# Designing a nanobody against interleukin-1

Our target was interleukin-1: MSFLEDSGVKMESEDWERDEPHGCSEDLARSPLEPGPSLTSISSAHSCPKVKALYPEKFSIHDQDHKVLVLDSDTLRAVPFKTYIRPEMFFVLASSLSSASKEKGSPILLAVCKGELCLCCEKDKRQSQPSLQLKKKKLTNLAAQKESARQPFIFYRTKVGSQNRLESAAHPGWFICTSCNSGEPVGVTNVLGKRKHTEFSFHRAETSPSEVSG

Our starting binder was this nanobody: EVQLVESGGGLVQPGGSLTLSCAASGFTVSKNTMAWYRQAPGKKRELVAYISKRGIIRYMDSVKGRFTISRDNAKNSVYLQMNSLRAEDTAVYYCAKLKPGGSLYADDPKAYWGQGTLVTVSS

Here is the predicted structure of the unmutated complex.
Amino acid sequence: MSFLEDSGVKMESEDWERDEPHGCSEDLARSPLEPGPSLTSISSAHSCPKVKALYPEKFSIHDQDHKVLVLDSDTLRAVPFKTYIRPEMFFVLASSLSSASKEKGSPILLAVCKGELCLCCEKDKRQSQPSLQLKKKKLTNLAAQKESARQPFIFYRTKVGSQNRLESAAHPGWFICTSCNSGEPVGVTNVLGKRKHTEFSFHRAETSPSEVSG
Amino acid sequence: EVQLVESGGGLVQPGGSLTLSCAASGFTVSKNTMAWYRQAPGKKRELVAYISKRGIIRYMDSVKGRFTISRDNAKNSVYLQMNSLRAEDTAVYYCAKLKPGGSLYADDPKAYWGQGTLVTVSS
């Protein structure tokens, strides 16, 4: 299929044509990701509490210019906030790499669409530079795959003051970015500075009723 | 030639329901991003819901839980089921097909539009 399915990376293109309306619909209250009955798994030996959460953490994401990240059709874009715009819910799951370097930040997987559409940084065969792509994969299934399959989907989260940088693990030096111009697609850049915003504020979807989590 | 023909609008009481239909011709609905917009008197046209070519569905906050967008590939049609209607839902509702490179959230989304169907919610 040369029209819609031939845009860049084509690994799962035919599988994507199979319509799965439940997997990419907005938050449906009927089908929650409920906690498993056995929350006794102990991973406390490690310094990172990433495995303790049975469910991905949920955030909305804003760039430095206070633009909100939204899923605009099949494209992730940064747009000015307006009261009628619902920021896209990001699902974040800690991931591990055999690399023991902690200076790179916390390795995470990022997804939208209730964890059904994962963010990926890959180089297209036709291009000399990597790009940010959305791949149809369940976040939890991806997290269970071997390291080589996970690496294009891993970003190192590094705190910079109250903001976060998100560096591709597969393409060191490439960071998730937004444009100074409104409504442009979210991408990746290896040039930090003036025309691109590479720092993001994560706003937790509140799960604690009245408790300030500090 | 791309054509979008909306139907199903009318007068309904608060709390009532309506189903809007958009019959499409000249293209395949399932291979395109389709959206519903509405425009209330004196207001700007606003996005209500969309279904992308990949099957992603999104709603404005004000209609989430009350409205449902769907498509029927056999009839090449898109629907908007509207439940629990309120006075503020009164508007002309437009079906839209997003053009390549278009943006649903832009002031000018670059879309093909139907003629619109009026929905009036009034006691």

All structures and binding effects here were computed rather than measured, and would need experiments to confirm them.

## Round 1

We began in the binder's CDR3 with Leu104→Glu and Tyr105→Phe. Leu104 lay against target Asp72 and Ser73, and Tyr105 against target Val70, Asp72 and Ile85. In predicted binding, the advantage went heavily to the starting design, our incumbent. The variant could not be placed reliably; perhaps glutamate was repelled by Asp72, though either mutation could have been responsible.

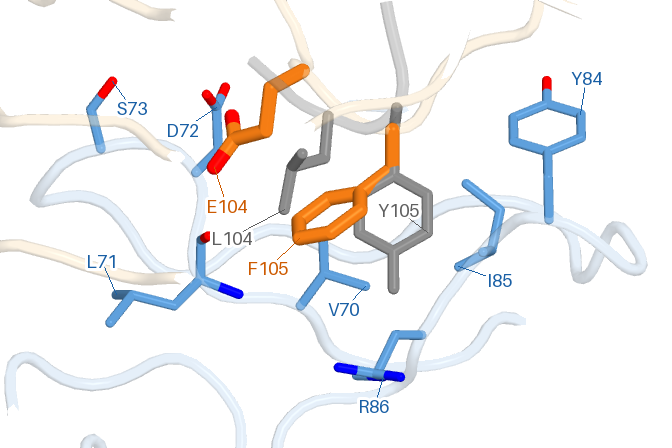
Leu104→Glu and Tyr105→Phe, with old side chains gray, new ones orange, and target residues, including Asp72 and Ser73, blue. Each close-up shows one of several predicted models, with close polar atoms joined by dashes; the discussion ignores those that don't recur across predictions.

## Round 2

Next came Ser52→Asn, Arg54→Phe and Ile57→Arg, all in CDR2. Ser52 contacted target Ser73 and Asp74; Arg54 met target Trp16, Asp74 and Leu134; Ile57 grazed target Cys24 through Glu26. So edited, the binder was predicted to bind more strongly, and it became the incumbent.

In a shifted pose, Asn52 hydrogen-bonded to the target's Ser73 backbone, Phe54 settled against target Asp74, Leu117 and Lys136, and Arg57 had no lasting partner. Binder Lys53 also gained a salt bridge to Asp74. Nonpolar packing plausibly helped, but the mutations shared the credit.

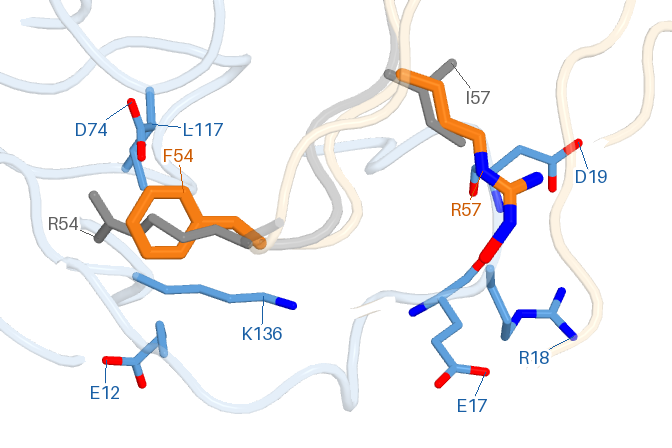
Arg54→Phe and Ile57→Arg, with target residues including Asp74, Leu117 and Lys136.

## Round 3

Gly101→Thr changed a CDR3 residue that just brushed target Arg77. The predicted interaction was essentially unaffected, so glycine stayed. Despite a different pose, threonine also only brushed Arg77, apparently adding little.

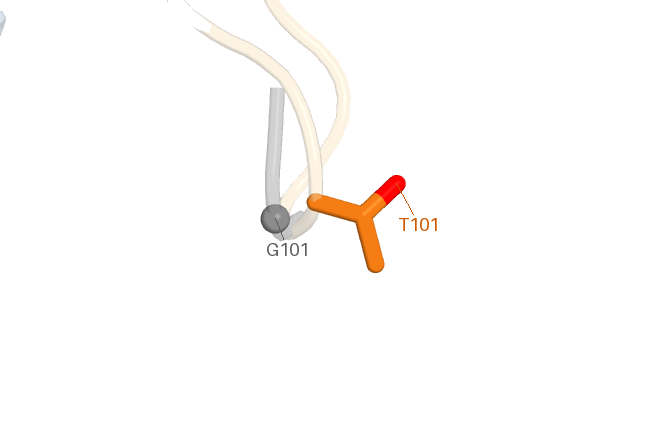
Gly101→Thr, with no target residue near enough to draw.

## Round 4

Lys53→Phe replaced the CDR2 salt bridge partner of target Asp74, while Ser103→Tyr replaced a CDR3 hydrogen bond partner of target Asp72. Relative to the incumbent, the pair made the modelled interaction far weaker and was dropped. No trustworthy pose emerged. Bulky rings were probably poor substitutes for polar groups facing two carboxylates.

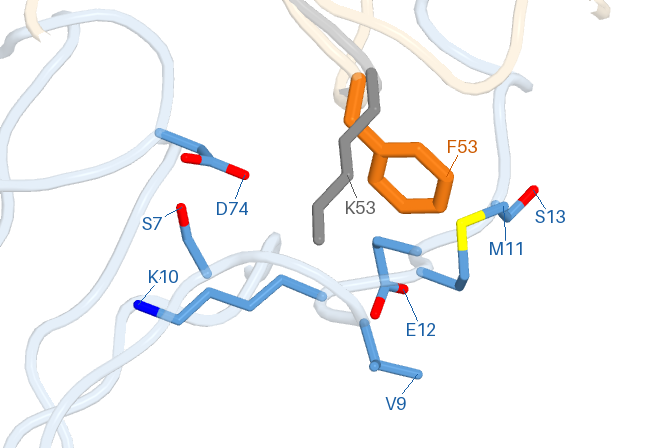
Lys53→Phe, with target residues including Asp74.

## Round 5

Arg58→Tyr altered the CDR2 residue that formed a salt bridge with target Glu88. On computed binding, the incumbent kept the advantage. The pose moved and tyrosine found no stable contact, suggesting that the charge pair mattered.

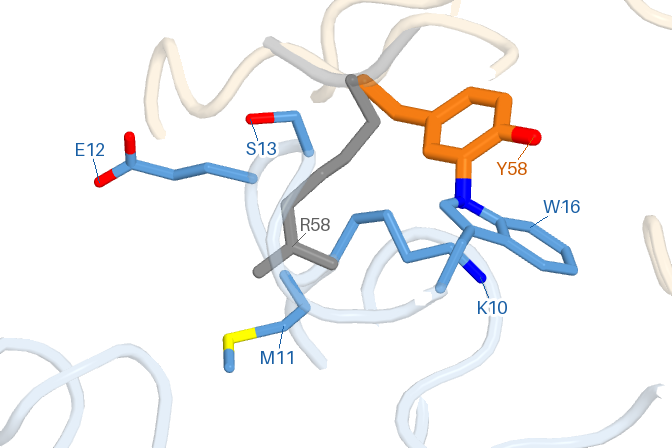
Arg58→Tyr, with target residues including Ser13 and Trp16.

## Round 6

What about Phe54→Ser? This CDR2 ring rested on target Asp74, Leu117 and Lys136. With serine, the binder was expected to bind far less strongly, so phenylalanine stayed.

Ser54 kept a backbone hydrogen bond to Lys136 but lost the packing, and new contacts between binder Asn52 and Asp74 in the shifted pose did not compensate. The ring's nonpolar surface, suited to leucine and lysine's hydrocarbon stem, seemed to be what counted.

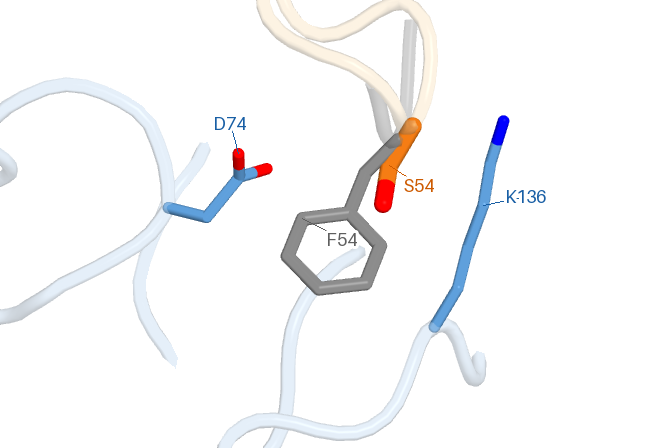
Phe54→Ser, with target Asp74 and Lys136.

## Round 7

Asn52→Val, Phe54→Pro and Arg58→His arrived together in CDR2. On the target, the old residues engaged Ser73, the Leu117 patch and Glu88, respectively. The predicted interaction suffered badly, and the incumbent stood. Without a dependable pose, we could only suspect a combined loss of hydrogen bonding, packing and charge pairing.

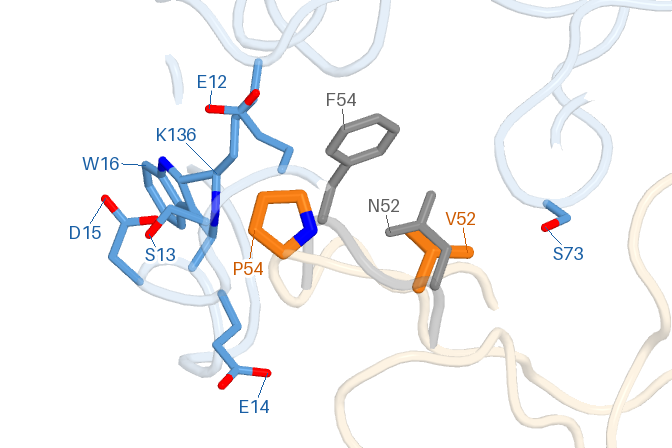
Asn52→Val and Phe54→Pro, with target residues including Ser73 and Lys136.

## Round 8

Ser103→Tyr now came alone, replacing the serine that hydrogen-bonded to target Asp72. It made the computed interaction weaker than the incumbent's and was set aside. The binder shifted, and tyrosine leaned on target Asp72, Arg77 and Gly183, apparently without repaying the lost bond. The loss was milder than in round 4, suggesting that Lys53→Phe had also hurt there.

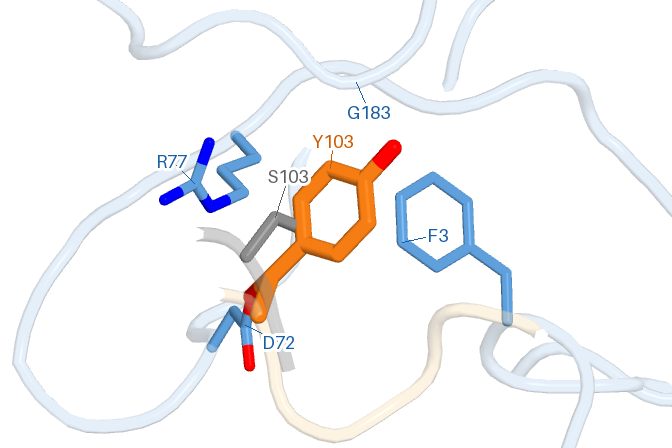
Ser103→Tyr, with target Phe3, Asp72, Arg77 and Gly183.

## Round 9

Back in CDR2, Tyr50→Ser accompanied Phe54→Arg. Tyr50 hydrogen-bonded to the target's Leu71 backbone and touched its Ser73; Phe54 covered the target's Leu117 patch. The predicted advantage lay overwhelmingly with the incumbent. The variant's placement was uncertain, but removing both rings likely cost it packing.

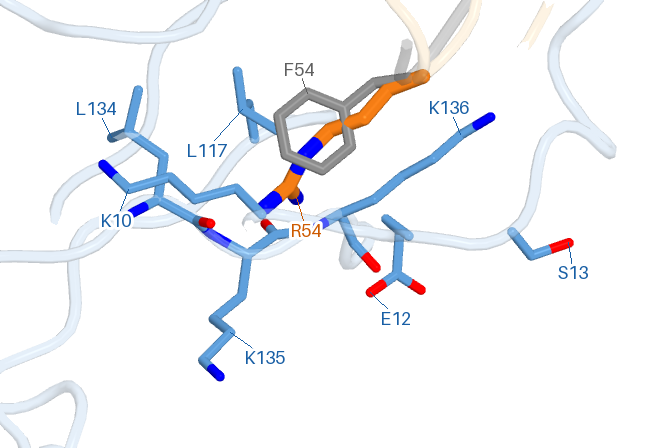
Phe54→Arg, with target residues including Leu117, Leu134 and Lys136.

## Round 10

Asn52→Ser and Arg58→Lys changed the CDR2 partners of target Ser73 and Glu88. With these mutations, the binder was predicted to bind much less strongly, and neither was kept.

In the altered pose, Lys58 still bridged to Glu88 and also touched target Ser13, while Ser52 scarcely reached Ser73. That pointed toward asparagine's lost hydrogen bond, although lysine could not be cleared.

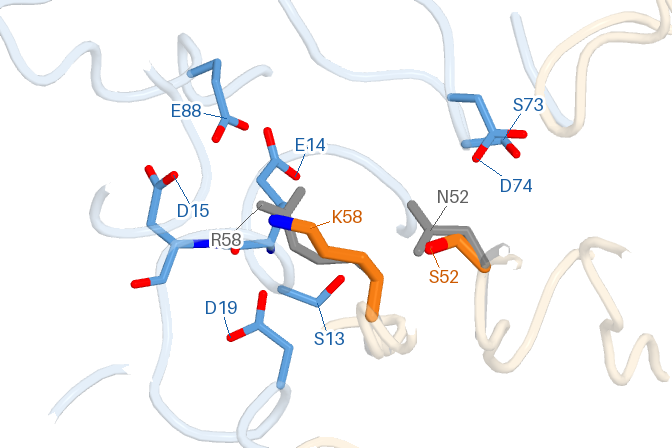
Asn52→Ser and Arg58→Lys, with target residues including Ser13, Ser73 and Glu88.

## Round 11

Tyr59→Arg changed a CDR2 residue that by then had no consistent target contact. The modelled interaction benefited, giving us a new incumbent. The pose moved, yet arginine merely skimmed target Ser13, so the contacts did not explain the gain.

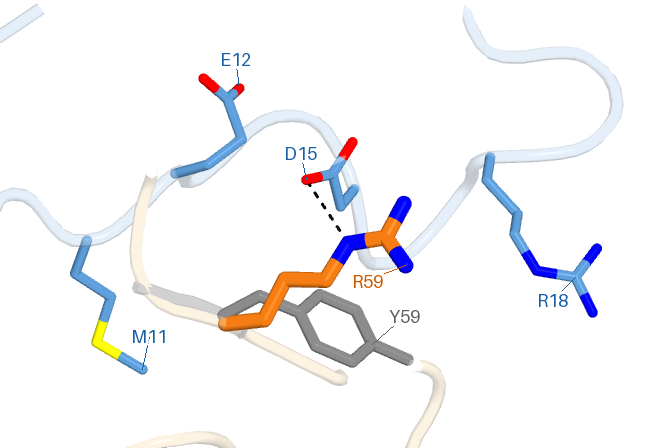
Tyr59→Arg, with target Met11, Glu12, Asp15 and Arg18.

## Round 12

This round spanned all three loops, with Thr33→Tyr, Lys53→Arg and Tyr105→His. Thr33, in CDR1, hydrogen-bonded to target Ser73; Lys53 paired with target Asp74; Tyr105 touched target Leu4, Val70 and Asp72. Relative to the incumbent, the set made the predicted interaction far weaker and was discarded. No pose was convincing, and crowding by the much larger Tyr33 was only one possible cause.

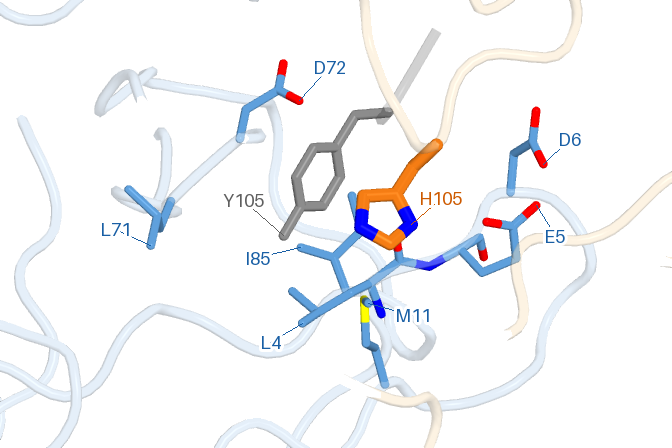
Tyr105→His, with target residues including Leu4, Asp72 and Ile85.

## Round 13

Lys53→Arg reappeared, now with Lys99→Pro in CDR3. Lys53 bridged to target Asp74, whereas Lys99 had no regular partner. In predicted binding, the advantage went to the variant, which became the incumbent.

Arg53 preserved the bridge, and Pro99 remained unengaged. As the pose adjusted, binder Gly101 gained backbone hydrogen bonds to target Asp74 and Arg77, while binder Gly102 lost its bond to Arg77. Proline may have shaped the loop, or arginine may have suited the carboxylate better; we could not separate them.

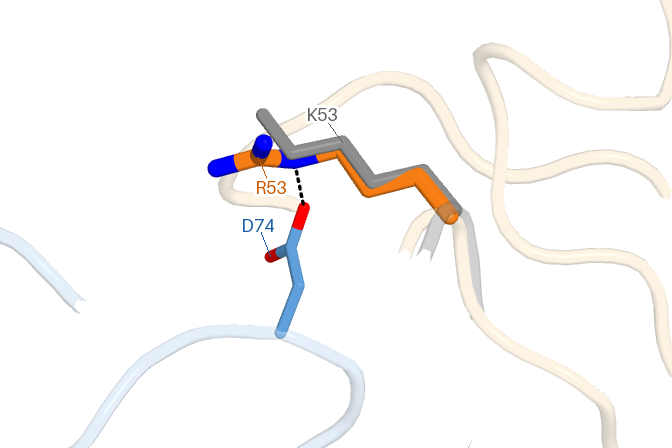
Lys53→Arg, with target Asp74.

## Round 14

Thr33→His replaced the CDR1 threonine that nestled against target Ser73 and hydrogen-bonded to it. Edited this way, the binder was expected to bind far less strongly, so threonine remained.

Histidine still touched Ser73 but bonded to target Asp74 instead, and the shifted pose brought binder framework Asp61 near the like-charged target Glu14. This position seemed to need a small side chain, consistent with round 12.

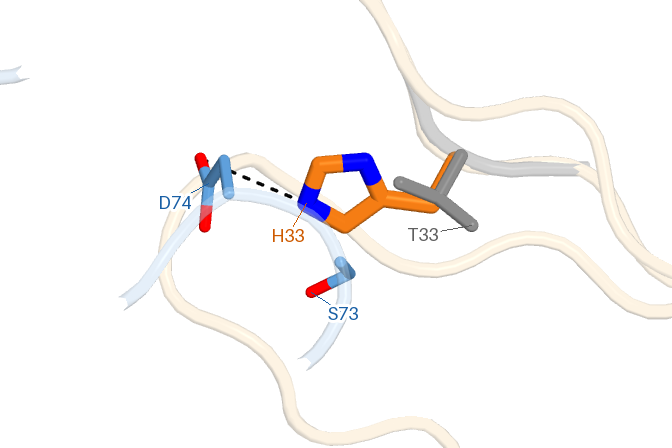
Thr33→His, with target Ser73 and Asp74.

## Round 15

Arg59→Tyr came with Gly101→Asp. Arg59 had no persistent contact, while the Gly101 backbone bonded to target Asp74 and Arg77. The computed interaction suffered, and the incumbent held. In the shifted pose, Tyr59 found no firm partner, and Asp101 lost those bonds, only grazing Arg77. Perhaps its negative charge was unwelcome near Asp74.

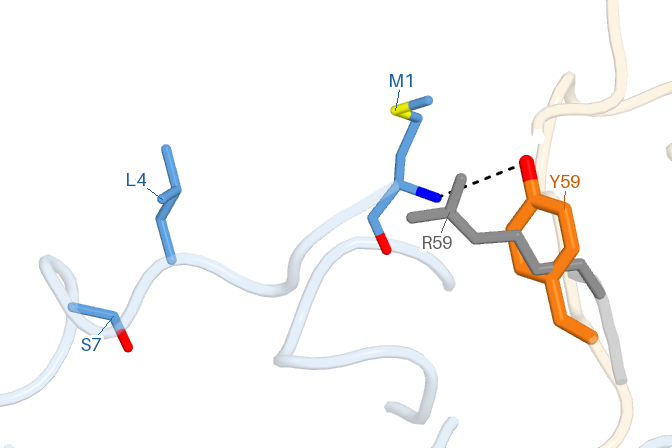
Arg59→Tyr, with target Met1, Leu4 and Ser7.

## Round 16

Then Arg59→Tyr ran alone, at that same unengaged CDR2 position. It made the predicted interaction neither appreciably stronger nor weaker, and arginine stayed. The pose moved, with tyrosine just reaching target Asp15. This implicated Gly101→Asp in the previous loss and suggested that arginine's earlier benefit depended on context.

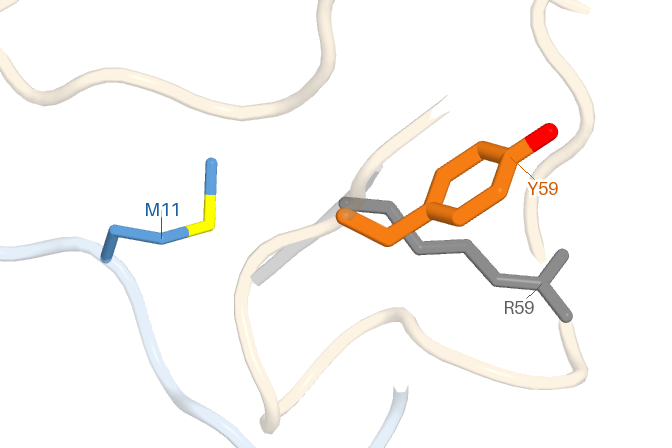
Arg59→Tyr, with target Met11.

## Round 17

Asn52→Ser in CDR2 joined Ser103→Pro and Tyr105→Leu in CDR3. Asn52 and Ser103 hydrogen-bonded to target Ser73 and Asp72, respectively, and Tyr105 lightly touched target Phe3 and Asp72. The incumbent had a large predicted advantage and stayed.

Leu105 met target Arg77 and Gly183 in a shifted pose, but both hydrogen bonds vanished, and binder Thr33 and Leu104 stopped packing against Ser73. A looser hold on that target loop was the likely cause.

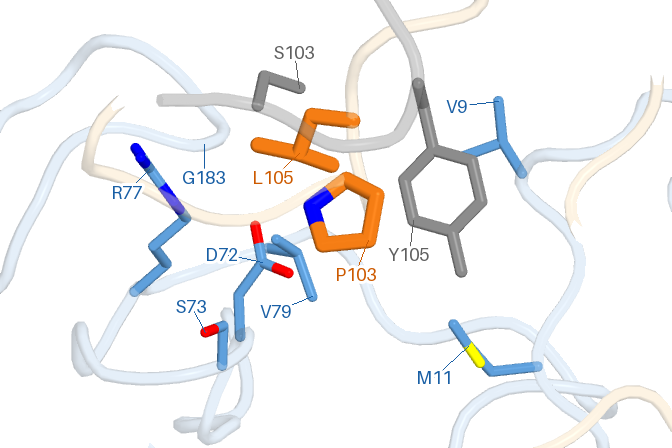
Ser103→Pro and Tyr105→Leu, with target residues including Asp72, Ser73, Arg77 and Gly183.

## What the predictions favored

The best design came from round 13: EVQLVESGGGLVQPGGSLTLSCAASGFTVSKNTMAWYRQAPGKKRELVAYINRFGIRRRMDSVKGRFTISRDNAKNSVYLQMNSLRAEDTAVYYCAKLPPGGSLYADDPKAYWGQGTLVTVSS

It carried Ser52→Asn, Lys53→Arg, Arg54→Phe, Ile57→Arg, Tyr59→Arg and Lys99→Pro, and was predicted to bind far better than the start, with a confidently modelled interface.

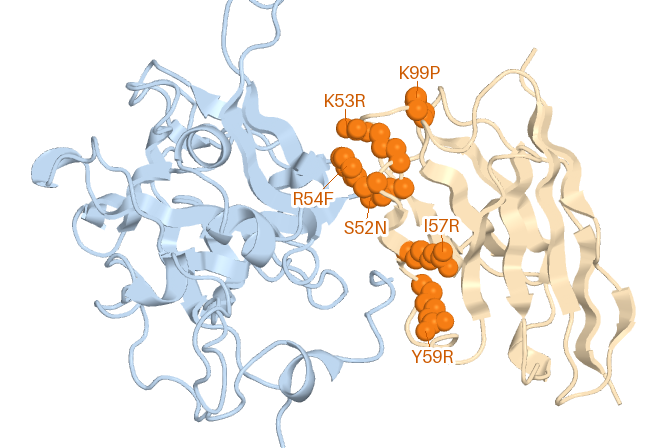
The final complex, with the target pale blue, the binder pale orange, and side chains that differ from the start as orange spheres.

So what did this target want? The predictions favored a close, polar grip on its Asp72, Ser73 and Asp74. On the binder, that meant small hydroxyl side chains at 33 and 103, asparagine at 52, a positive charge at 53, and backbone hydrogen bonds from Gly101 and Leu104, with Tyr50 packed alongside. They also favored an aromatic ring at binder position 54 against target Leu117 and Lys136, and arginine at 58 opposite target Glu88.

They argued against bulk at binder positions 33 and 103, against losing the ring at 54 or the charge at 58, and, more tentatively, against acidic residues at 101 or 104, near the target's aspartates.